Designing a minibinder against a GATA-type domain-containing protein

The site on this target, a GATA-type domain-containing protein from a Gemmatimonadota bacterium, poses a problem of mixed chemistry. Its strands and loops present hydrophobic side chains beside exposed backbone groups and a few charges. A binder has to cover the nonpolar surface while offering hydrogen bonds to the polar groups it takes out of water. The candidate here is an 88-residue minibinder with two helices joined by a loop.

Target sequence: MTDALQLDNEKQLLKLYYAGAQIESPNGGFLIVLGIRPNEDGGAAGLLECSVSSLRYRFTIPKATRTERKKVKDVLDAGDDPDCPRHGPGTRLVRAGKNVVCNACGVAYGRA

Starting binder sequence: NKRRFIRLIEEQFRLYKRELKAYKRAVKKNEEGGDSEEEDRRIYTTVLRYIMVKNNVERMLKYAIKNLGLKDDPEFRRLRREILRAMQ

Predicted starting complex, target first:
């Protein structure tokens, strides 16, 4: 088990959610996502590593809310392709088994 | 430094190639409409890893150009060309 700092700053998490955005580290550099996995509660957890310092940070992504899942379901029921409710237009949801998941962060928004 | 970041891109690109193969296999198995929760979770985990690595590579290429000034570096240009070809 690697020692890792908890990444607590929601602004940095939002930058991770936004596709193509650089995640700021305390000392500069690029934060590489080393791994991301689903949690049992439906959210995701992962590790970041700074390209300069090699320090590691743990982060979590909250599971989809009931409102977010309803938005996605309504779009799917209308026969349209949903965008990620958190990242907005330009970040598509993709199919992963029976789930639809964010193409940027992997959060599941329900079954297709 | 710049050379180290290029090595990090190469590492992520090797992972991308492996995860793309795993992703393609997972999608093929899913086409048969398997209903087990265990299989569904394995497919989800595979897709998630593929998304992670693909996004790392894409973001690292942008960062190398915008923040490290590597656009015209010959080593980086060769690597970027190879990556973009593979991601078509």
């Amino acid at each position: 088990m690697t020692d890792a700092l908890q990444l607590d700053n929601e602004k940095q998490l939002l930058k991770l959610y936004y596709a193509g955005a650089q995640i700021e580290s305390p000392n500069g550099g690029f934060l590489i996502v080393l791994g991301i996995r689903p949690n049992e509660d439906g959210g995701a957890a992962g590790l970041l590593e700074c390209s300069v310092s090699s320090l590691r940070y743990r982060f979590t992504i909250p599971k989809a809310t009931r409102t977010e899942r309803k938005k996605v379901k309504d779009v799917l029921d209308a026969g349209d392709d949903p965008d990620c409710p958190r990242h907005g237009p330009g970040t598509r949801l993709v199919r992963a088994g029976k789930n639809v998941v964010c193409n940027a962060c992997g959060v599941a928004y329900g079954r297709a | 430094n710049k050379r180290r970041f290029i090595r990090l891109i190469e590492e992520q690109f090797r992972l991308y190639k492996r995860e793309l193969k795993a992703y393609k296999r997972a999608v093929k198995k899913n086409e048969e409409g398997g209903d087990s929760e265990e299989e569904d979770r394995r497919i989800y985990t595979t897709v998630l890893r593929y998304i992670m690595v693909k996004n790392n590579v894409e973001r690292m290429l942008k960062y190398a150009i915008k923040n490290l000034g590597l656009k015209d570096d010959p080593e980086f240009r060769r690597l970027r060309r190879e990556i973009l070809r593979a991601m078509q």

Every structure described here is computed, and every binding outcome is inferred from those models rather than measured.

At the start, the binder's second helix makes most of the contacts. Near its beginning, binder Asp40 and Tyr44 meet target Lys98 and Val101, respectively. In the middle, binder Asn55 and Asn56 hydrogen-bond to the target backbone. Toward its end, binder Met60 and Tyr63 join Phe5 and Leu8 of the first helix around target Phe30 and Ile32. Each variant is made from the best design so far and compared with it.

1. The predicted binding call for T45E is a gain over the starting design. Binder Thr45, in the second helix, only grazes target Pro38, and the glutamate finds no steady partner. Elsewhere, binder Asp35 loses its salt bridge to target Lys98, and binder Met52 loses contact with target Ile36. These contacts do not explain the gain. T45E is carried forward.

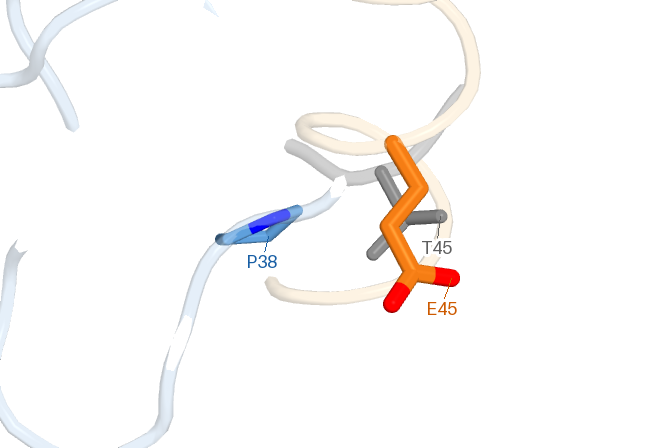
The T45E substitution, with the old side chain in gray, the new one in orange and target Pro38 in blue. Here and below, any dashes link polar atoms that lie close in one sampled model; the text goes by what most predictions agree on, which may be fewer bonds.

2. Were the binder to take on L48K and R59E, the expected result would be a large loss of binding. In the second helix, binder Leu48 rests against target Ile36 and Gly106, and binder Arg59 lies against target Phe30. The variant cannot be placed reliably, so its contacts are unknown. A charge in place of leucine, or a carboxylate beside an aromatic ring, could each be costly, but their effects cannot be separated. Neither is kept.

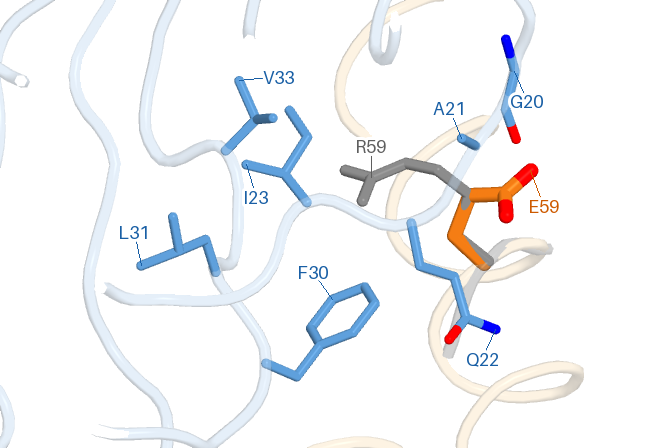
R59E laid onto the earlier design's pose, with target residues including Gly20, Gln22 and Phe30.

3. The modelled outcome of M52T is a large gain in binding. Binder Met52, midway along the second helix, stretches across target Val33, Leu34 and Gly35, whereas threonine touches only Val33. A shorter side chain may let the helix sit more comfortably against this strand, so touching more residues need not mean fitting better. M52T joins T45E in the best design so far.

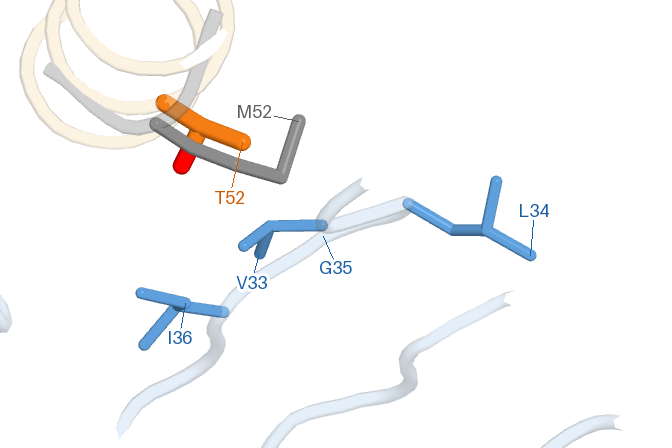
M52T beside target Val33, Leu34, Gly35 and Ile36.

4. The predicted grip of the M60Y variant on the target loosens. Binder Met60 nestles against target Phe30 and Ile32. Tyrosine instead lies against target Leu34 and hydrogen-bonds to its backbone. The binder shifts, gaining some contacts but pulling its Phe5 away from target Phe30 and Ser51. The rigid ring probably cannot fit where flexible methionine does, and Met60 stays.

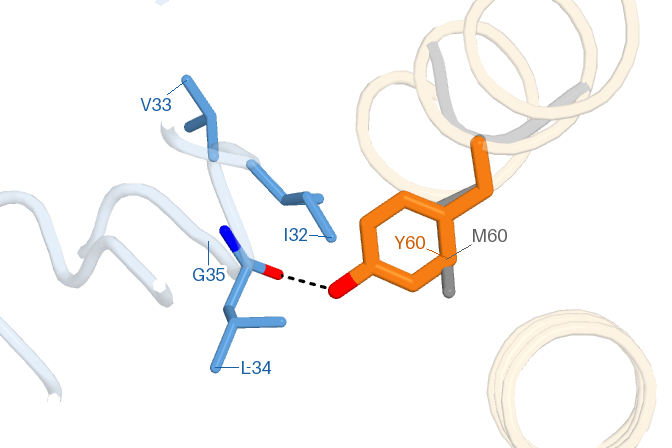
M60Y with the old binder laid onto the new pose, showing target Ile32, Val33, Leu34 and Gly35.

5. Binding after F5M and N55F is predicted to be far worse than that of the best design so far. Binder Phe5 sits against target Phe30 and Ser51, while binder Asn55 hydrogen-bonds to the backbone of target Asn103. No trustworthy arrangement emerges for the variant. Phenylalanine's side chain cannot make that hydrogen bond, and methionine gives up an aromatic contact, so either substitution could be responsible. Both are dropped.

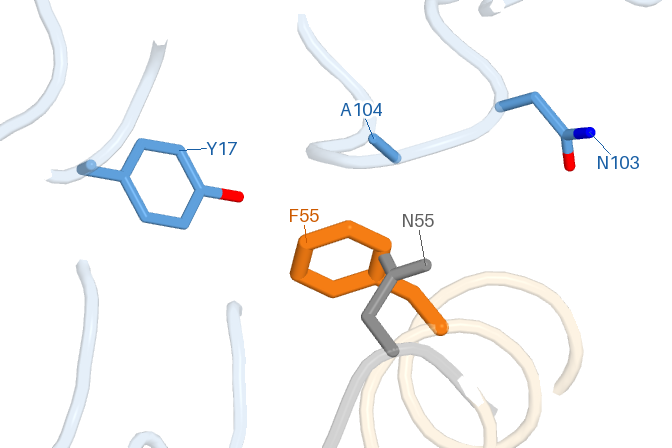
N55F with target Tyr17, Asn103 and Ala104.

6. The computed call for I51A is a loss of binding. Binder Ile51, in the second helix, leans on target Asn103, while alanine scarcely reaches Asn103 and Ala104. Binder Tyr44 and Leu48 pick up contacts along that target loop, but binder Asp40 loses its hold on target Lys98. The position seems to need more bulk than a methyl group supplies, and the alanine is not kept.

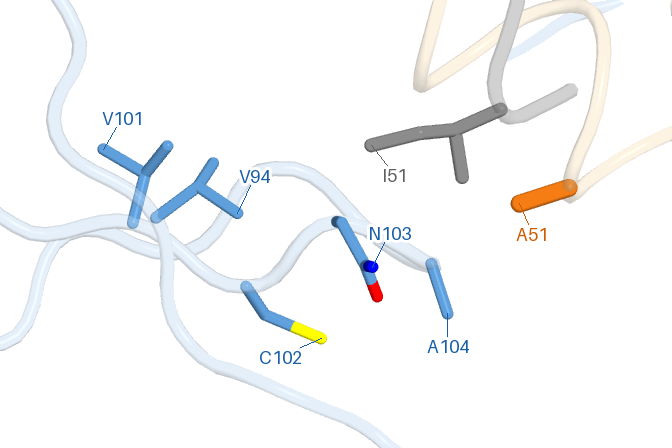
I51A among target Val94, Val101, Cys102, Asn103 and Ala104.

7. Were the binder to take on N56Y, the predicted result would be much weaker binding. Binder Asn56 fits against target Val33 and hydrogen-bonds to its backbone. Tyrosine loses both interactions and merely brushes target Leu34 and Gly35. The pose moves, and binder Phe5 and Leu8 come away from target Ser51. A small amide appears to suit this close approach to the strand, where a large ring may lack room. Asn56 stays.

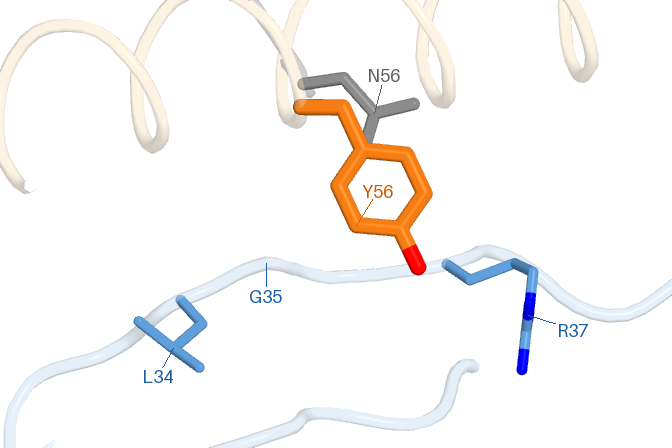
N56Y with the old binder laid onto the new pose, showing target Leu34, Gly35 and Arg37.

8. The expected outcome of M60Q is a large loss of binding. Glutamine gives up the packing of binder Met60 against target Phe30 and Ile32 and makes only glancing contact with target Leu34. Binder Phe5 and Leu8 again leave target Ser51. Glutamine is close to methionine in size but polar, so together with M60Y this suggests a need for a side chain that is both nonpolar and adaptable. Met60 is retained.

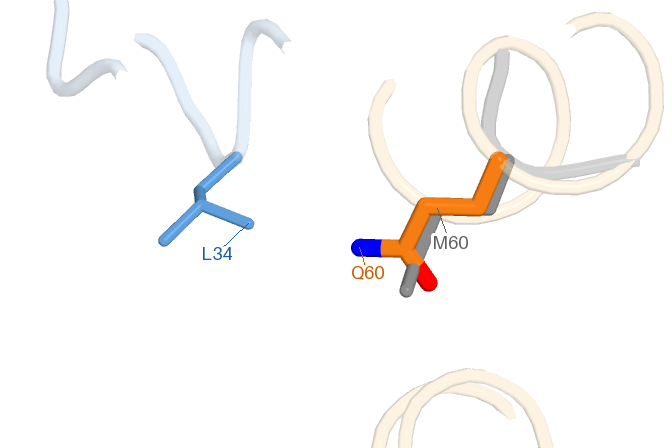
M60Q with the old binder laid onto the new pose, showing target Leu34.

9. The modelled grip of the variant carrying E37Q and Y63Q loosens sharply. At one end of the second helix, binder Glu37 forms a salt bridge with target Arg111, which neutral glutamine cannot keep. At the other, binder Tyr63 covers target Gln22, Gly29 and Phe30, whereas its replacement only skims target Leu31, Ile32 and Val33 in a shifted pose. The lost charge, the lost ring or both may matter. Neither substitution is kept.

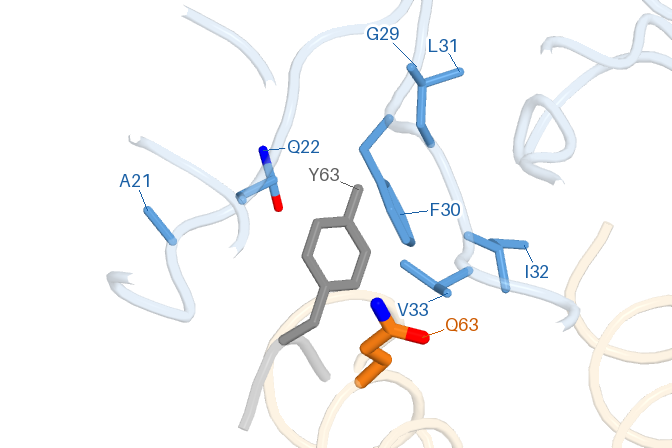
Y63Q with target residues including Gln22, Gly29, Phe30 and Ile32.

10. Computed binding after F5L and V47A is far worse than that of the best design so far. Leucine at binder position 5 still meets target Phe30 but no longer Ser51. Alanine at binder position 47 loses valine's contact with target Ala96 and hardly touches Asn103. The binder shifts, and its Asp40 loses the hydrogen bond to the backbone of target Lys98. Trimming nonpolar side chains in both helices may unseat the binder, though neither substitution is tested alone. Both are discarded.

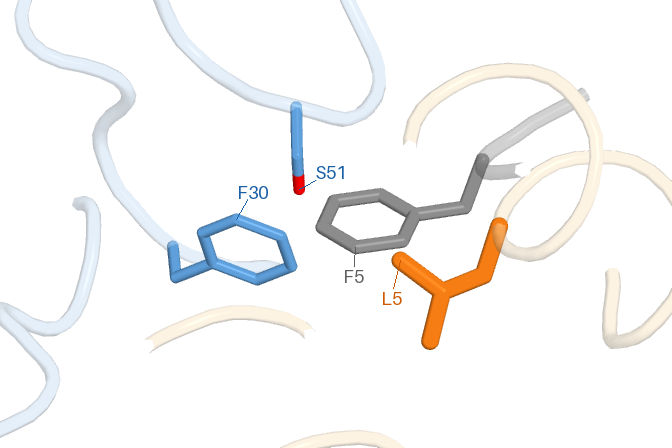
F5L beside target Phe30 and Ser51.

11. The predicted binding call for N30T with I51Y is a gain. Binder Asn30, late in the first helix, touches target Gly97. Threonine keeps that contact, hydrogen-bonds to the Gly97 backbone and reaches target Arg95. Tyrosine at binder position 51 keeps isoleucine's contact with target Asn103 and extends to Val94, which fits the need for bulk suggested by I51A. Binder Asp40 also gains a hydrogen bond to target Asn99. The credit cannot be divided, and both substitutions are carried forward with T45E and M52T.

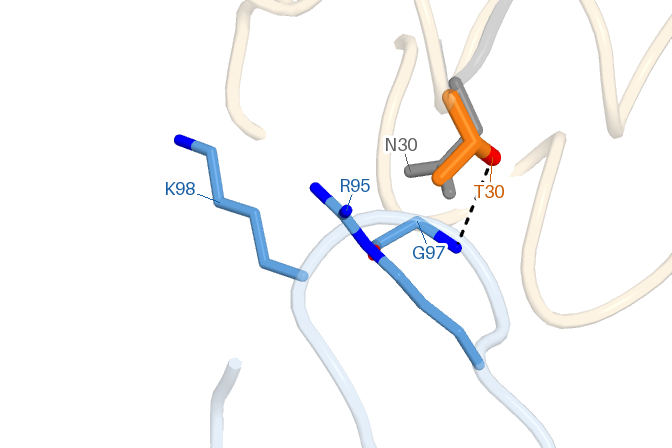
N30T beside target Arg95, Gly97 and Lys98.

12. Were the binder to take on D40N, no real change in binding would be expected. Like binder Asp40, asparagine lies against target Lys98 and hydrogen-bonds to its backbone and to target Asn99. Shape and hydrogen bonding therefore seem to matter more here than negative charge. The best design so far keeps Asp40.

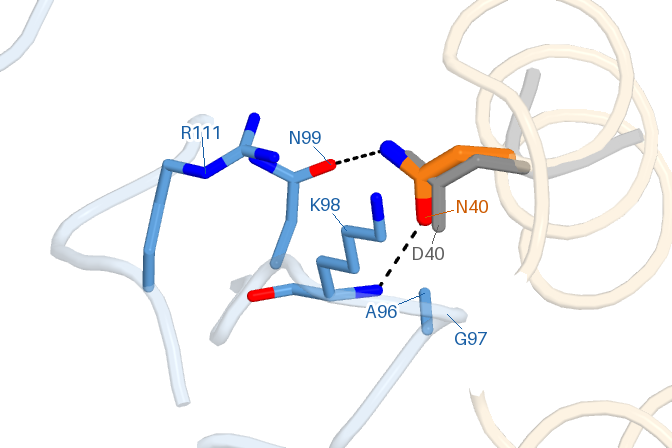
D40N with target Ala96, Gly97, Lys98, Asn99 and Arg111.

13. The computed outcome of L8T with Y44H is no real change in binding. Binder Leu8 contacts target Ile32 and Ser51, while threonine only just reaches Ile32. Histidine at binder position 44 keeps tyrosine's packing against target Pro38 and Val101 and its hydrogen bond to the Gly106 backbone, but loses Ala96 and Asn99. A smaller polar ring may do the essential work, or a new salt bridge from binder Asp40 to target Arg111 may offset the losses. Neither substitution is adopted.

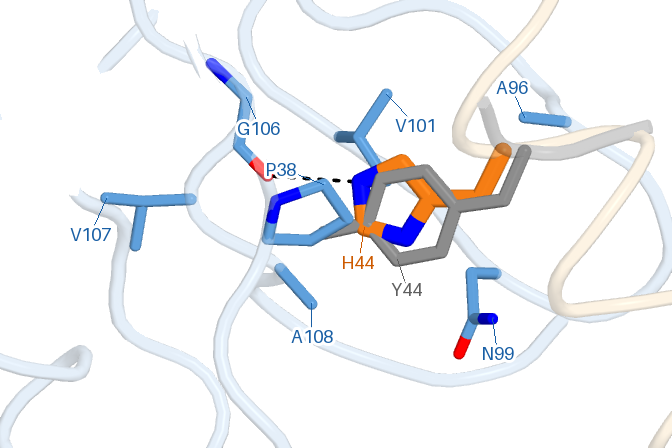
Y44H with target residues including Pro38, Ala96, Asn99, Val101 and Gly106.

14. The predicted grip of the I43T variant neither tightens nor loosens. Binder Ile43, early in the second helix, is only loosely in touch with target Ala96 and Gly97. Threonine settles against Gly97, but binder Thr30 loses its hydrogen bond there and its contact with target Arg95. These changes may cancel, and Ile43 stays.

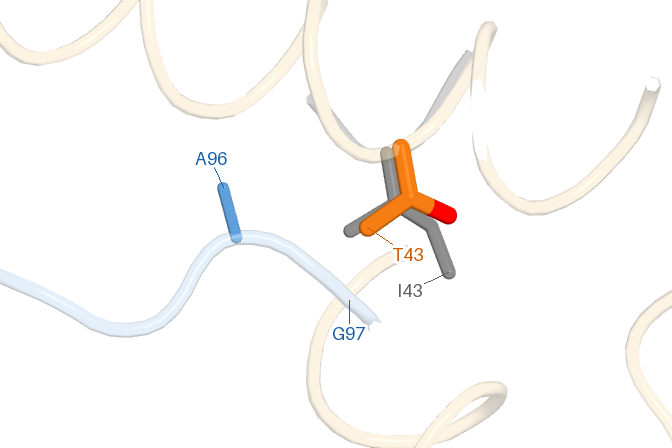
I43T beside target Ala96 and Gly97.

15. Modelled binding after L8H is on par with that of the best design so far. Histidine keeps the contacts of binder Leu8 with target Ile32 and Ser51 and adds a hydrogen bond to the Ser51 backbone. That bond may only repay the cost of taking a polar ring out of water. Leu8 is retained.

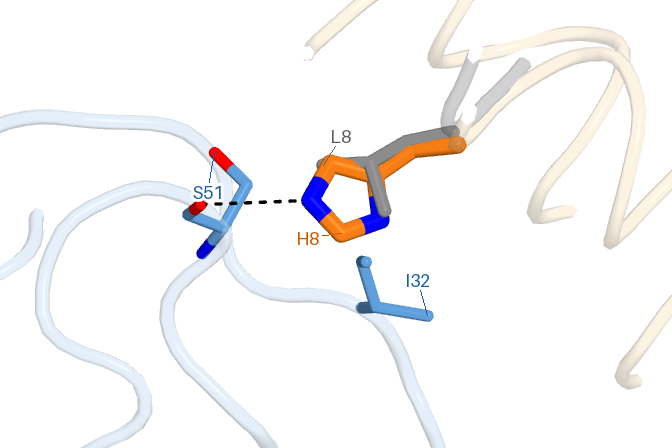
L8H beside target Ile32 and Ser51.

16. The computed binding call for R4V is no change. Binder Arg4, near the start of the first helix, hydrogen-bonds to the backbone of target Ser51. Valine makes no lasting contact, and binder Arg59 also loses touch with target Gly20. The hydrogen bond probably adds little, as is common at the edge of an interface, where water competes. R4V is not carried forward.

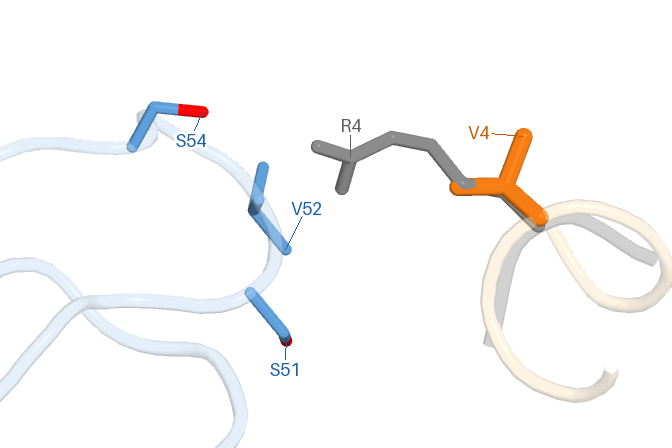
R4V with target Ser51, Val52 and Ser54.

17. Were the binder to take on R4M, predicted binding would stay about the same. Methionine is closer to arginine in length, yet it too loses the bond to target Ser51 and finds no stable partner. The agreement with valine suggests that the interface depends little on binder Arg4, which is left in place.

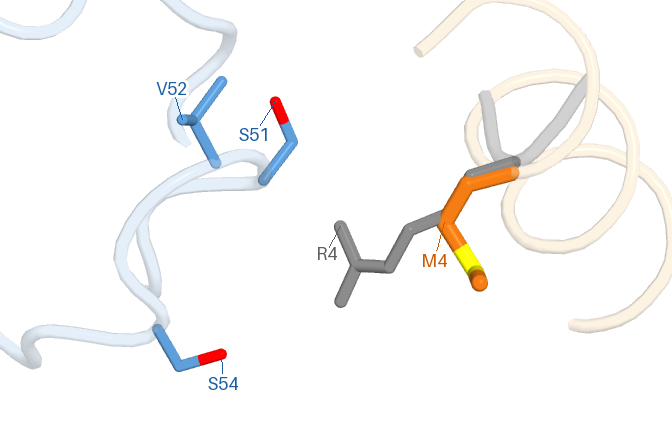
R4M with target Ser51, Val52 and Ser54.

18. The predicted outcome of Y63D is a large loss of binding. The ring of binder Tyr63 lies over target Gly29 and Phe30, whereas aspartate makes only faint contact with target Ile32. The binder shifts, and its Phe5 moves from target Phe30 and Ser51 to Ile32. A short, charged side chain is probably a poor cover for this nonpolar patch. Losing the ring could also account for the earlier result with E37Q and Y63Q, although a role for E37Q remains possible. Tyr63 stays.

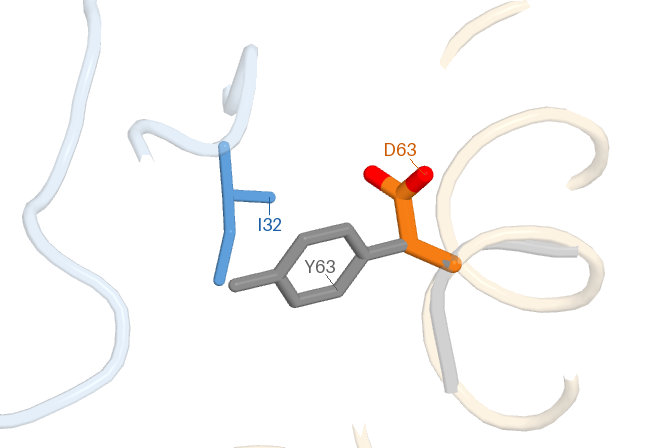
Y63D with the old binder laid onto the new pose, showing target Ile32.

The best design overall is variant 11, which carries N30T, T45E, I51Y and M52T. It is predicted to bind far better than the starting design, and its interface is modelled with confidence. In this complex, binder Glu45 forms a salt bridge with target Arg37, a pairing not seen when T45E is first introduced.

Final binder sequence: NKRRFIRLIEEQFRLYKRELKAYKRAVKKTEEGGDSEEEDRRIYETVLRYYTVKNNVERMLKYAIKNLGLKDDPEFRRLRREILRAMQ

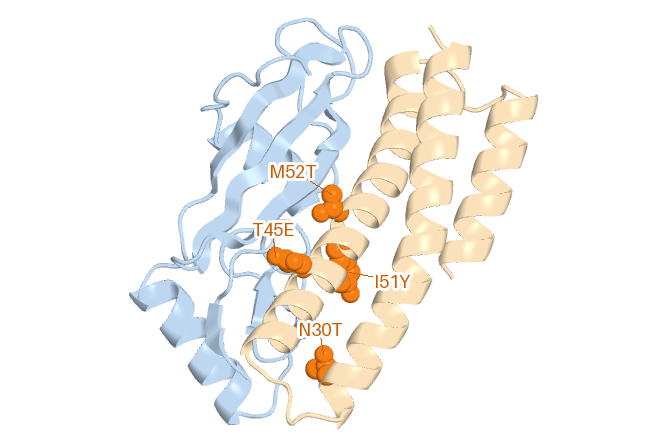
The whole final complex, with the target in pale blue, the binder in pale orange and the side chains changed by N30T, T45E, I51Y and M52T as orange spheres.

Against this target, the predictions favor a binder that keeps the patch around target Phe30 and Ile32 covered, using a flexible nonpolar side chain at binder position 60 and an aromatic ring at 63. Binder Phe5 and Arg59 share this patch, and binder Val47 and Leu48 supply nonpolar packing farther along the site. These four look worth preserving, though the evidence for them comes only from paired substitutions.

In the middle of the interface, the predictions favor compact side chains against target Val33: threonine at binder position 52 and a backbone-bonding asparagine at 56. Binder Asn55 probably serves a similar purpose at target Asn103. Binder position 51 appears to need bulk, with tyrosine faring best when accompanied by Thr30. Hydrogen-bonding ability at binder position 40, a polar ring at 44 and glutamate at 45 complete the favored set, while positions 4, 8 and 43 tolerate the replacements tried.

The predictions argue against crowding the target strand with large side chains at binder positions 52, 56 or 60, shrinking position 51 to alanine, and putting glutamine at 60 or aspartate at 63, where polar groups would face the target's nonpolar patch.